# Fitting a helical minibinder to a CENP-V/GFA domain

The site on this CENP-V/GFA domain-containing protein from Alphaproteobacteria posed a problem of mixed chemistry. Built mostly from loops, it set nonpolar side chains among acidic ones and exposed backbone, so a binder had to cover greasy surface without stranding polar groups.

Target sequence: MKIEGGCYCKGVRYRAEGEPIMRAECYCRECQYITGGGNLMMIAMPSSGFEITKGAVKDYKRADLPNGVTRQFCPECGTHLFTRAPGFDIAVIIKLGTLDDLSLYGKADSANYVCDAQPYHRLPDDMPRFQKWMHD

Starting 75-residue binder: NREMRRLKQEASRMYDILMAIPDPDVQIKGTILYTKANRVNFDAAKQGASDALLAAQRSVIGQMKQVLADWKARQ

Modelled complex:
């Protein structure tokens, strides 16, 4: 699979090639902050096939979470593009909304952190649901 | 179905084994196969554990075991 995408202002561009590792929906509280109350829809692509082709991201990692993720976003327009998880260096987690062709996403493999879902969320009924992450 | 529950536990165990290996190819393949196993579990819960779904799950687990065997052969 070949994915191209970028931020809203087009100042950051990227490409990702390879077999998608997984597609997920996440309902955790941090994802709710990032999306303005929604879920986060993501595709994990192999790091070996990933390249930023224009611009640069700014990193944010919570100082109070030593095992926390690093969130990468466009410093100009604020679009969140990528997440880098400790211990998952094989993948770049790409935010669905940054894809040029959103039809490449298709369907998530699972809905995760449904324990944090709010009453206004509409959880999918056509995929596995996990209280936290897909292994618990 | 007792057999499907047993296979679910086996797939989860194989995933833990593969993710403990410090090899990117093994971890990527393990994650892809485990997401397939979770889909089979979901379908079985929704439709019942047919012979076809049991065979599909055994095939996914067999592929996970082959990933481990291939890695061991390279050591």

The binder's second helix ran from the target's Ile90 and Ile21 to its Asp125–Pro128 loop, while the first lay beside the target's Met134 and His135. All structures and binding changes were computed, and none was confirmed by measurement. Each variant was made from, and compared with, the best design so far, called the reference.

## 1. M19R/I32R

The M19R/I32R variant was predicted to outperform the starting design and became the reference. The binder's Met19 had only grazed target Phe88, whereas Arg19 packed on target His135, displacing contacts from the binder's Ser12 and Asp16. Arg32 preserved isoleucine's packing on target Glu19 and Ile21, adding a salt bridge to Glu19 and hydrogen bonds to the Glu19 and Pro20 backbone.

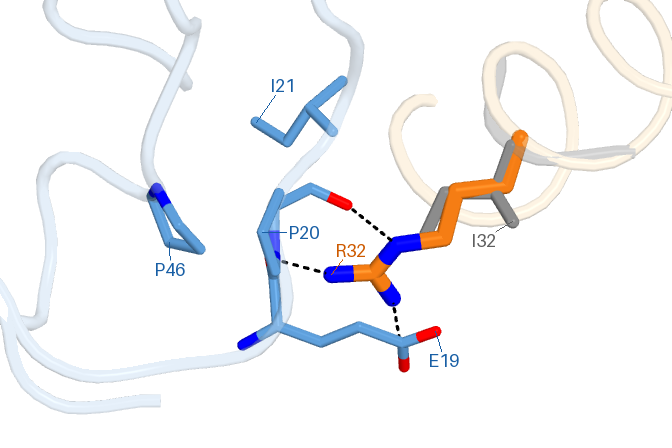
I32R beside target Glu19, Pro20 and Ile21, with the old side chain gray, the new one orange and target residues blue. In every panel, a dashed line is a polar contact in that particular model; the text follows the consensus of the predictions, so the two can differ.

## 2. P24G/R32S

For P24G/R32S, the predicted advantage lay with the reference. Glycine scarcely reached target Ile90, where proline had packed, and serine was too short for arginine's bonds. The binder's Tyr15 and Arg19 also lost their packing, so the interface apparently loosened beyond the mutated sites.

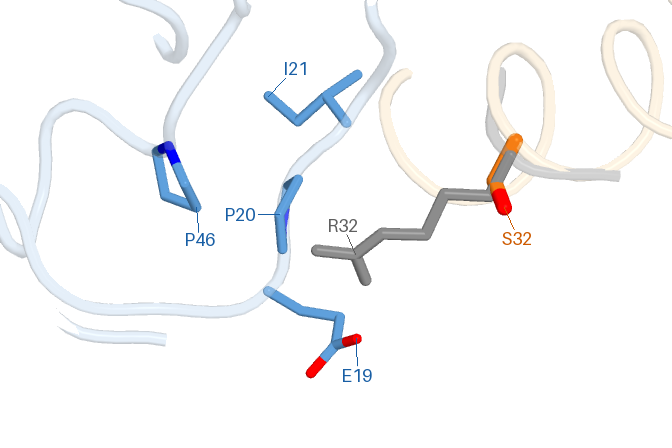
R32S near target Glu19, Pro20 and Ile21.

## 3. I28V/R32H/K46E

I28V/R32H/K46E weakened predicted binding. The shorter Val28 kept target Ile21 but lost Ile90. His32 retained a hydrogen bond to the target's Pro20 backbone but no salt bridge. Glu46 found no steady partner, although lysine had only brushed target Asp125.

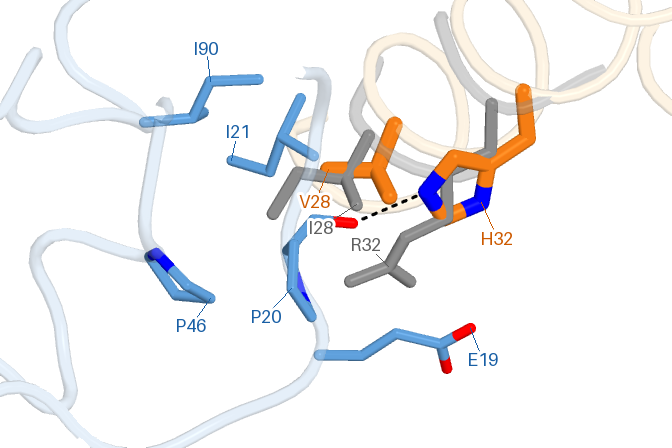
R32H and I28V with target Glu19, Pro20, Ile21 and Ile90.

## 4. Y15K/F42Y

The Y15K/F42Y variant performed worse than the reference in the prediction. Lys15 hydrogen-bonded to the backbone of target His135 but gave up the aromatic ring's packing on Met134. Tyr42 kept phenylalanine's contacts with target Asp126, Met127 and Pro128 and bonded to the Asp125 backbone. The binder's Arg32 lost its salt bridge.

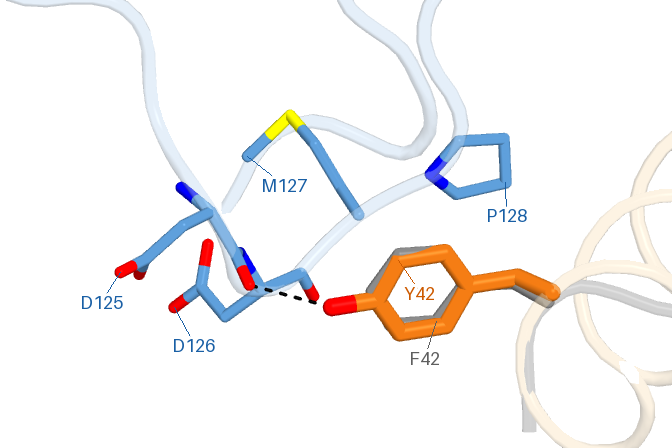
F42Y against target residues Asp125 to Pro128.

## 5. R32I

R32I and the reference tied in computed binding, and arginine stayed. Isoleucine packed on target Glu19 and Ile21 without any of arginine's polar bonds, which may have barely repaid the cost of shedding water. Since this reversal left only M19R, that mutation probably supplied the first variant's gain.

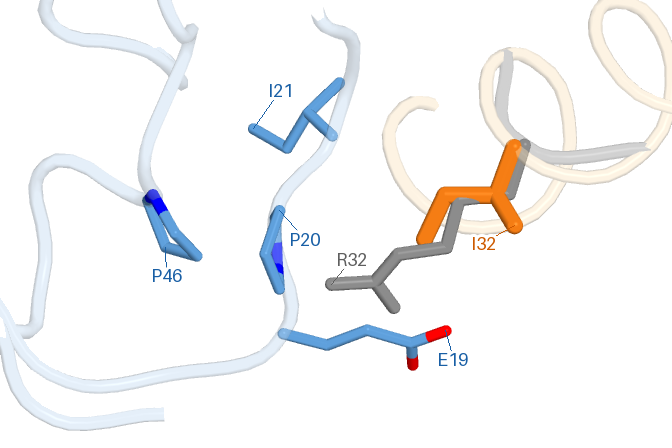
R32I beside target Glu19, Pro20 and Ile21.

## 6. R32K/Y34F/F42M

R32K/Y34F/F42M sharply weakened predicted binding. Lys32 kept the salt bridge to target Glu19 but lost the backbone hydrogen bonds. Phe34 still packed on target Met134, and Met42 on Asp126 through Pro128. These modest contact changes did not explain so large a decline.

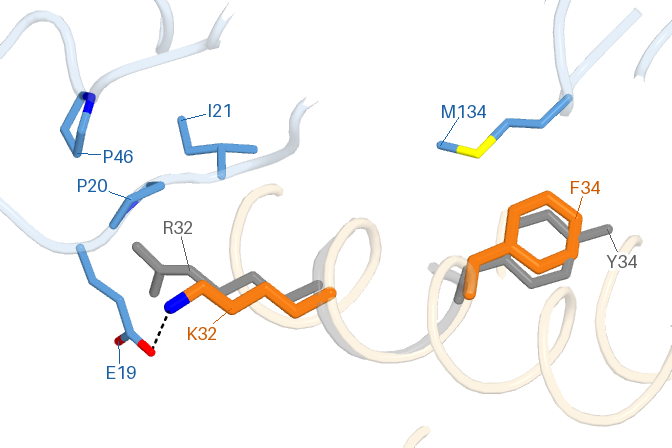
R32K and Y34F with target Glu19, Pro20, Ile21 and Met134.

## 7. T31V

The T31V variant was predicted to bind better and became the reference. Threonine had packed on target Ile21 alone; valine also reached Met22 and Phe88, although the binder's Arg32 slipped off Ile21. Exchanging a hydroxyl for a methyl at nearly constant size probably suited these nonpolar surroundings.

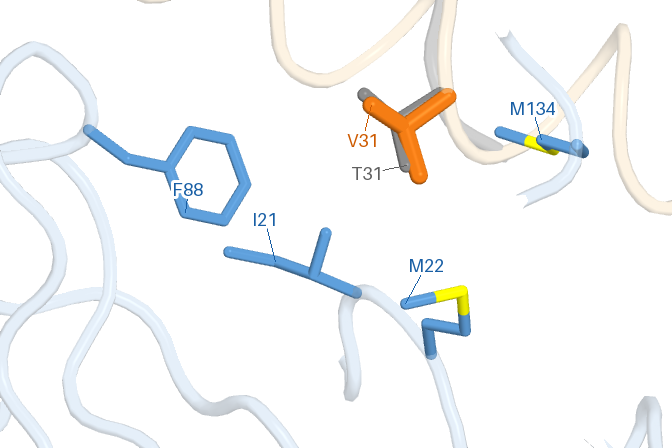
T31V among target Ile21, Met22, Phe88 and Met134.

## 8. Y15F/R19D/R32I

Against Y15F/R19D/R32I, the reference held a wide predicted advantage. Phe15 kept target His135 but lost Met134, and Asp19 abandoned His135. Ile32 again traded polar bonds for packing. Because that exchange had been neutral earlier, the mutations in the binder's first helix were the likelier cause.

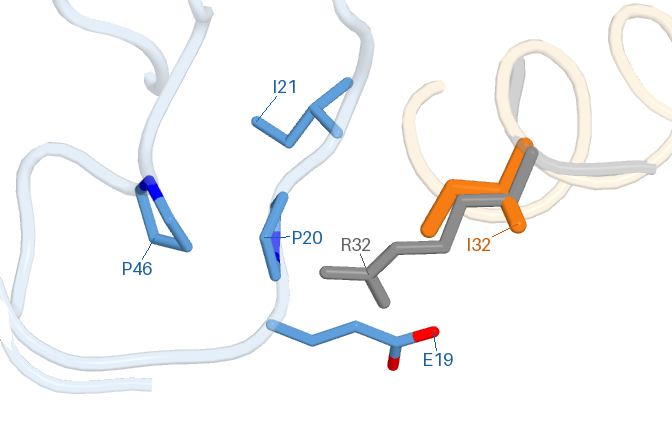
R32I near target Glu19, Pro20 and Ile21.

## 9. R32Y

R32Y reduced predicted binding. Tyrosine made only glancing contact with target Glu19, Pro20 and Ile21. The rigid ring seemed to offer neither arginine's polar bonds nor the close packing that had let isoleucine do without them.

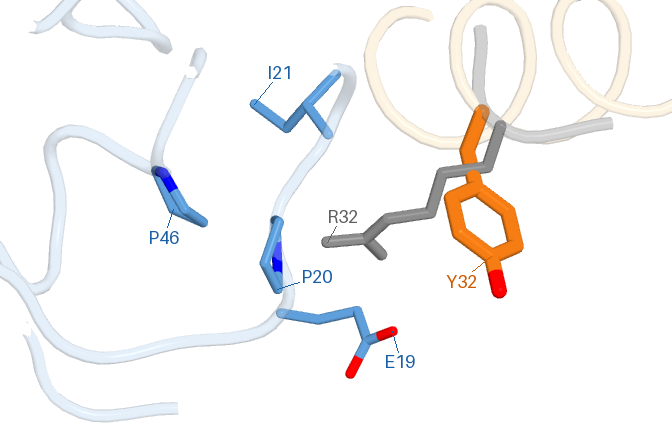
R32Y beside target Glu19, Pro20 and Ile21.

## 10. Q27I/Y34W/R39D

The Q27I/Y34W/R39D variant fell far below the reference in the prediction. Ile27 packed on target Ile90, which glutamine had grazed, and Trp34 added a hydrogen bond to the target's Met134 backbone. Asp39 removed arginine's like-charge approach to target Lys107, but forfeited its bond to the Asp126 backbone and put an acid near Asp109. The binder's Tyr15 and Arg19 also lost packing.

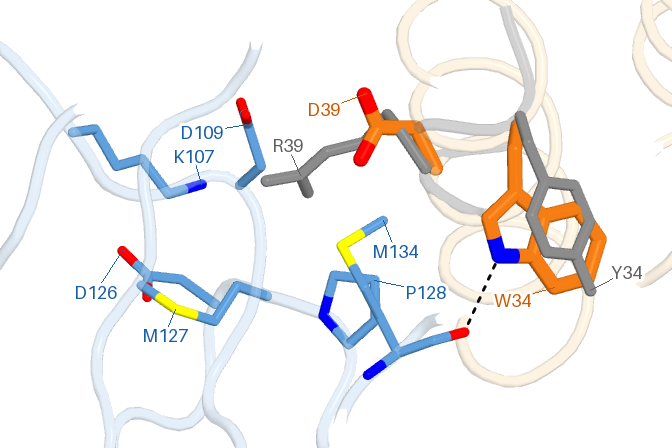
R39D and Y34W with target Lys107, Asp109, Asp126 and Met134.

## 11. Y15M/F42R

For Y15M/F42R, computed binding strongly favored the reference. Met15 held target His135 but not Met134. Arg42 hydrogen-bonded to the backbone of target Asp125 and Met127 while losing packing on Asp126, and the binder's Val31 left target Phe88. The new bonds apparently could not offset the removal of both aromatic rings.

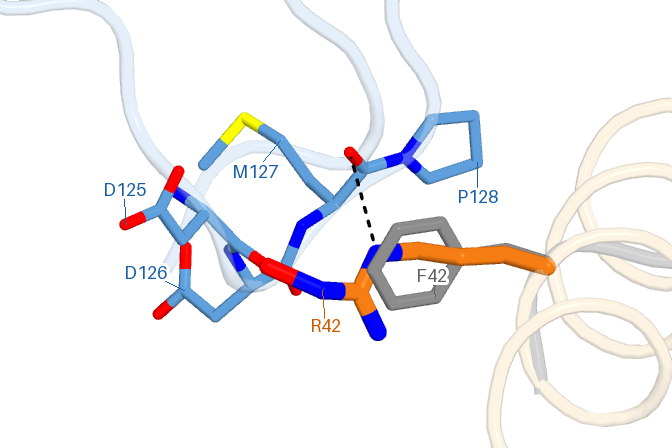
F42R against target residues Asp125 to Pro128.

## 12. Y15L/T35Y

Y15L/T35Y greatly weakened predicted binding. Leu15 retained tyrosine's target partners, and Tyr35 extended threonine's contact with target Asp109 to Met22 and Met134. Contacts alone did not explain the decline, though the bulky ring may have crowded the binder's Val31, which lost target Met22.

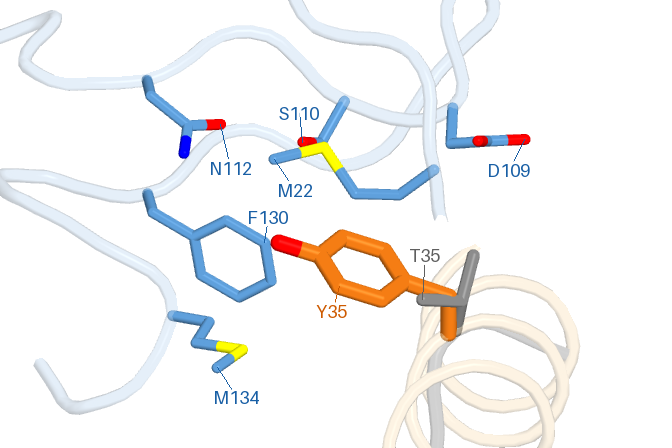
T35Y among target Met22, Asp109, Phe130 and Met134.

## 13. Q27I/F42A

The Q27I/F42A variant was expected to bind less well than the reference. Ile27 reached target Phe88 and Ile90, while the binder's Val31 lost Phe88. Ala42 touched only target Pro128, leaving Asp126 and Met127 uncovered, a plausible source of the loss.

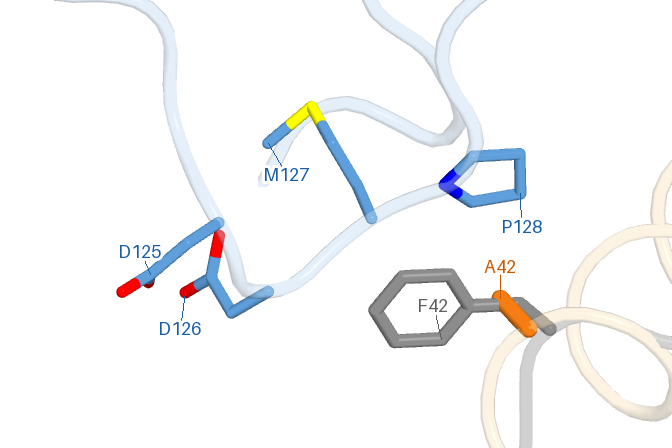
F42A against target residues Asp125 to Pro128.

## 14. P24F/T35V/Q63E

The predicted advantage went to P24F/T35V/Q63E, which became the reference. Phe24 added target Asp89 to proline's contact with Ile90. Val35 kept target Asp109 and gained Met22 and Met134, the partners tyrosine had reached with much more bulk. Position 63, in the binder's third helix, made no steady contact before or after. Broader packing probably helped, although no mutation was tested alone.

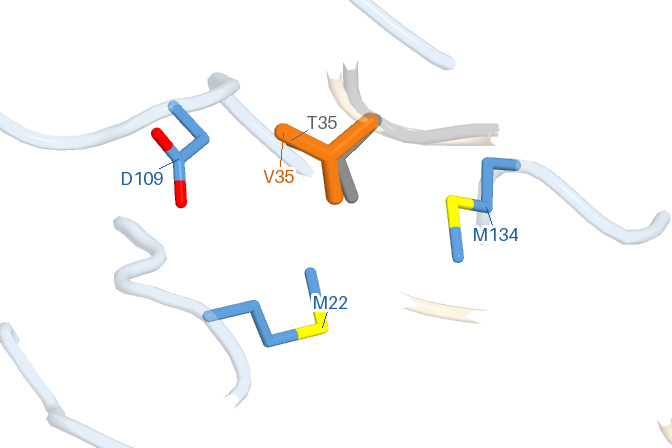
T35V among target Met22, Asp109 and Met134.

## 15. V31L/N38E/K46H

V31L/N38E/K46H lowered predicted binding steeply. Leu31 added target Phe88, which valine no longer reached, and Glu38 added Met134 to asparagine's contact with Phe130. His46 lost the hydrogen bond that lysine now made to the target's Asp125 backbone. The binder's Val35 left target Met22 and its Tyr15 left Met134, suggesting that the larger side chains disturbed their neighbors.

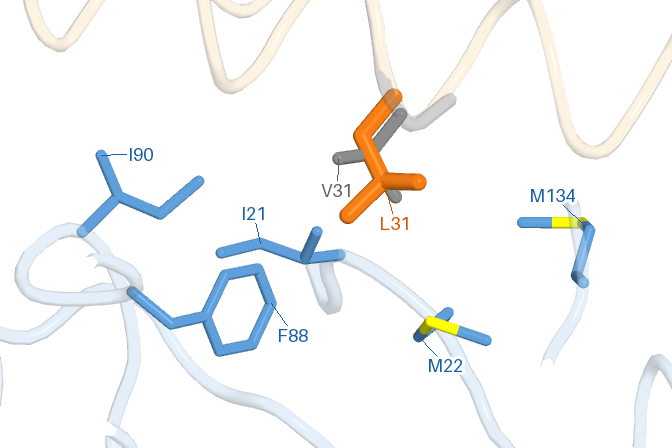
V31L among target Ile21, Met22, Phe88 and Ile90.

## 16. R19T/Q27F

The R19T/Q27F variant performed far worse than the reference in the prediction. Thr19, like aspartate before it, failed to hold target His135. Phe27 added target Phe88 to glutamine's contact with Ile90, but the binder's Phe24 lost target Asp89 and its Val35 lost both target methionines, Met22 and Met134.

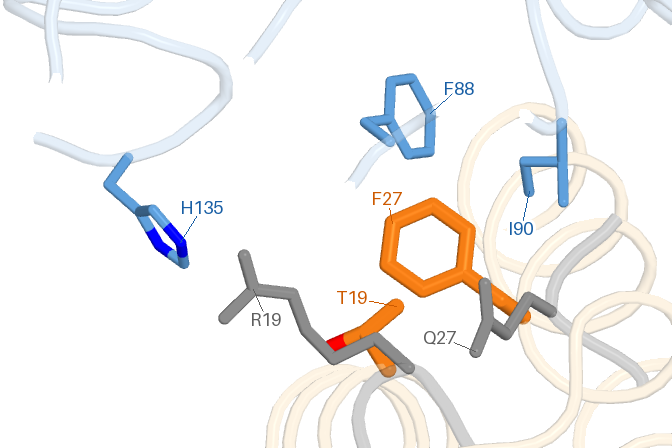
Q27F and R19T with target Phe88, Ile90 and His135.

## 17. F42Y

F42Y was predicted to tie with the reference, and phenylalanine stayed. The ring preserved its packing on target Asp126 through Pro128, while the hydroxyl's bond to the Asp125 backbone brought no evident benefit. This pointed to Y15K as the liability in variant 4, albeit in a different background.

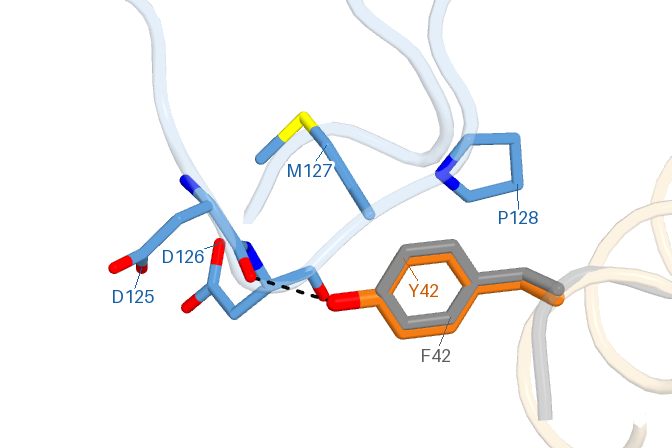
F42Y beside target residues Asp125 to Pro128.

## 18. Q27A/Y34V/R39M

Q27A/Y34V/R39M weakened predicted binding. Ala27 still touched target Ile90, but Val34 shifted from target Met134 to His135, and the binder's Tyr15 also left Met134. Met39 packed on target Pro128 in place of arginine's bond to the Asp126 backbone. Again, relieving the like-charge contact with target Lys107 did not suffice.

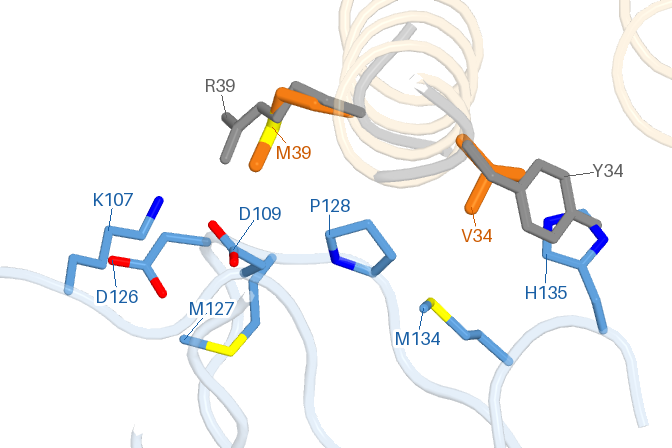
R39M and Y34V with target Lys107, Asp126, Pro128, Met134 and His135.

## What the target asked of a binder

The best design was variant 14, which carried M19R/P24F/T31V/I32R/T35V/Q63E. Its interface was modelled with confidence, and it was predicted to bind far better than the start.

Final sequence: NREMRRLKQEASRMYDILRAIPDFDVQIKGVRLYVKANRVNFDAAKQGASDALLAAQRSVIGEMKQVLADWKARQ

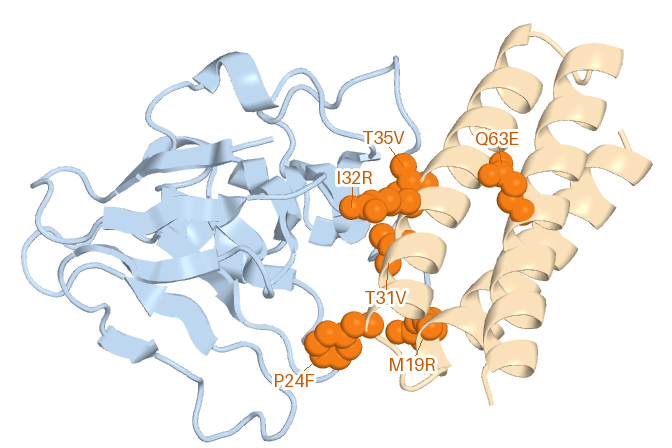
The final complex, with the target pale blue, the binder pale orange and side chains that differ from the start as orange spheres.

The predictions favored a compact nonpolar center: the binder's Ile28, Val31 and Val35 over target Ile21, Met22, Ile90 and Met134, with Phe24 alongside. Valine at 31 had the most direct support. Around this center they favored aromatic rings, with Tyr15 and Tyr34 on target Met134 and phenylalanine or tyrosine at 42 on the Asp126–Pro128 loop.

At the edges, the predictions favored the long Arg19 against target His135 and accepted arginine or isoleucine, but not tyrosine, at binder position 32. Variants replacing the binder's Arg39 or Lys46, which bonded to the backbone of the target's acidic loop, all fared worse.

Also disfavored were replacing Tyr15, shortening residues 19 or 42, and adding bulk at 31 or 35, although these changes were only tested alongside others. Extra hydrogen bonds did not reliably improve predicted binding; side chains that fitted without displacing their neighbors appeared to matter more.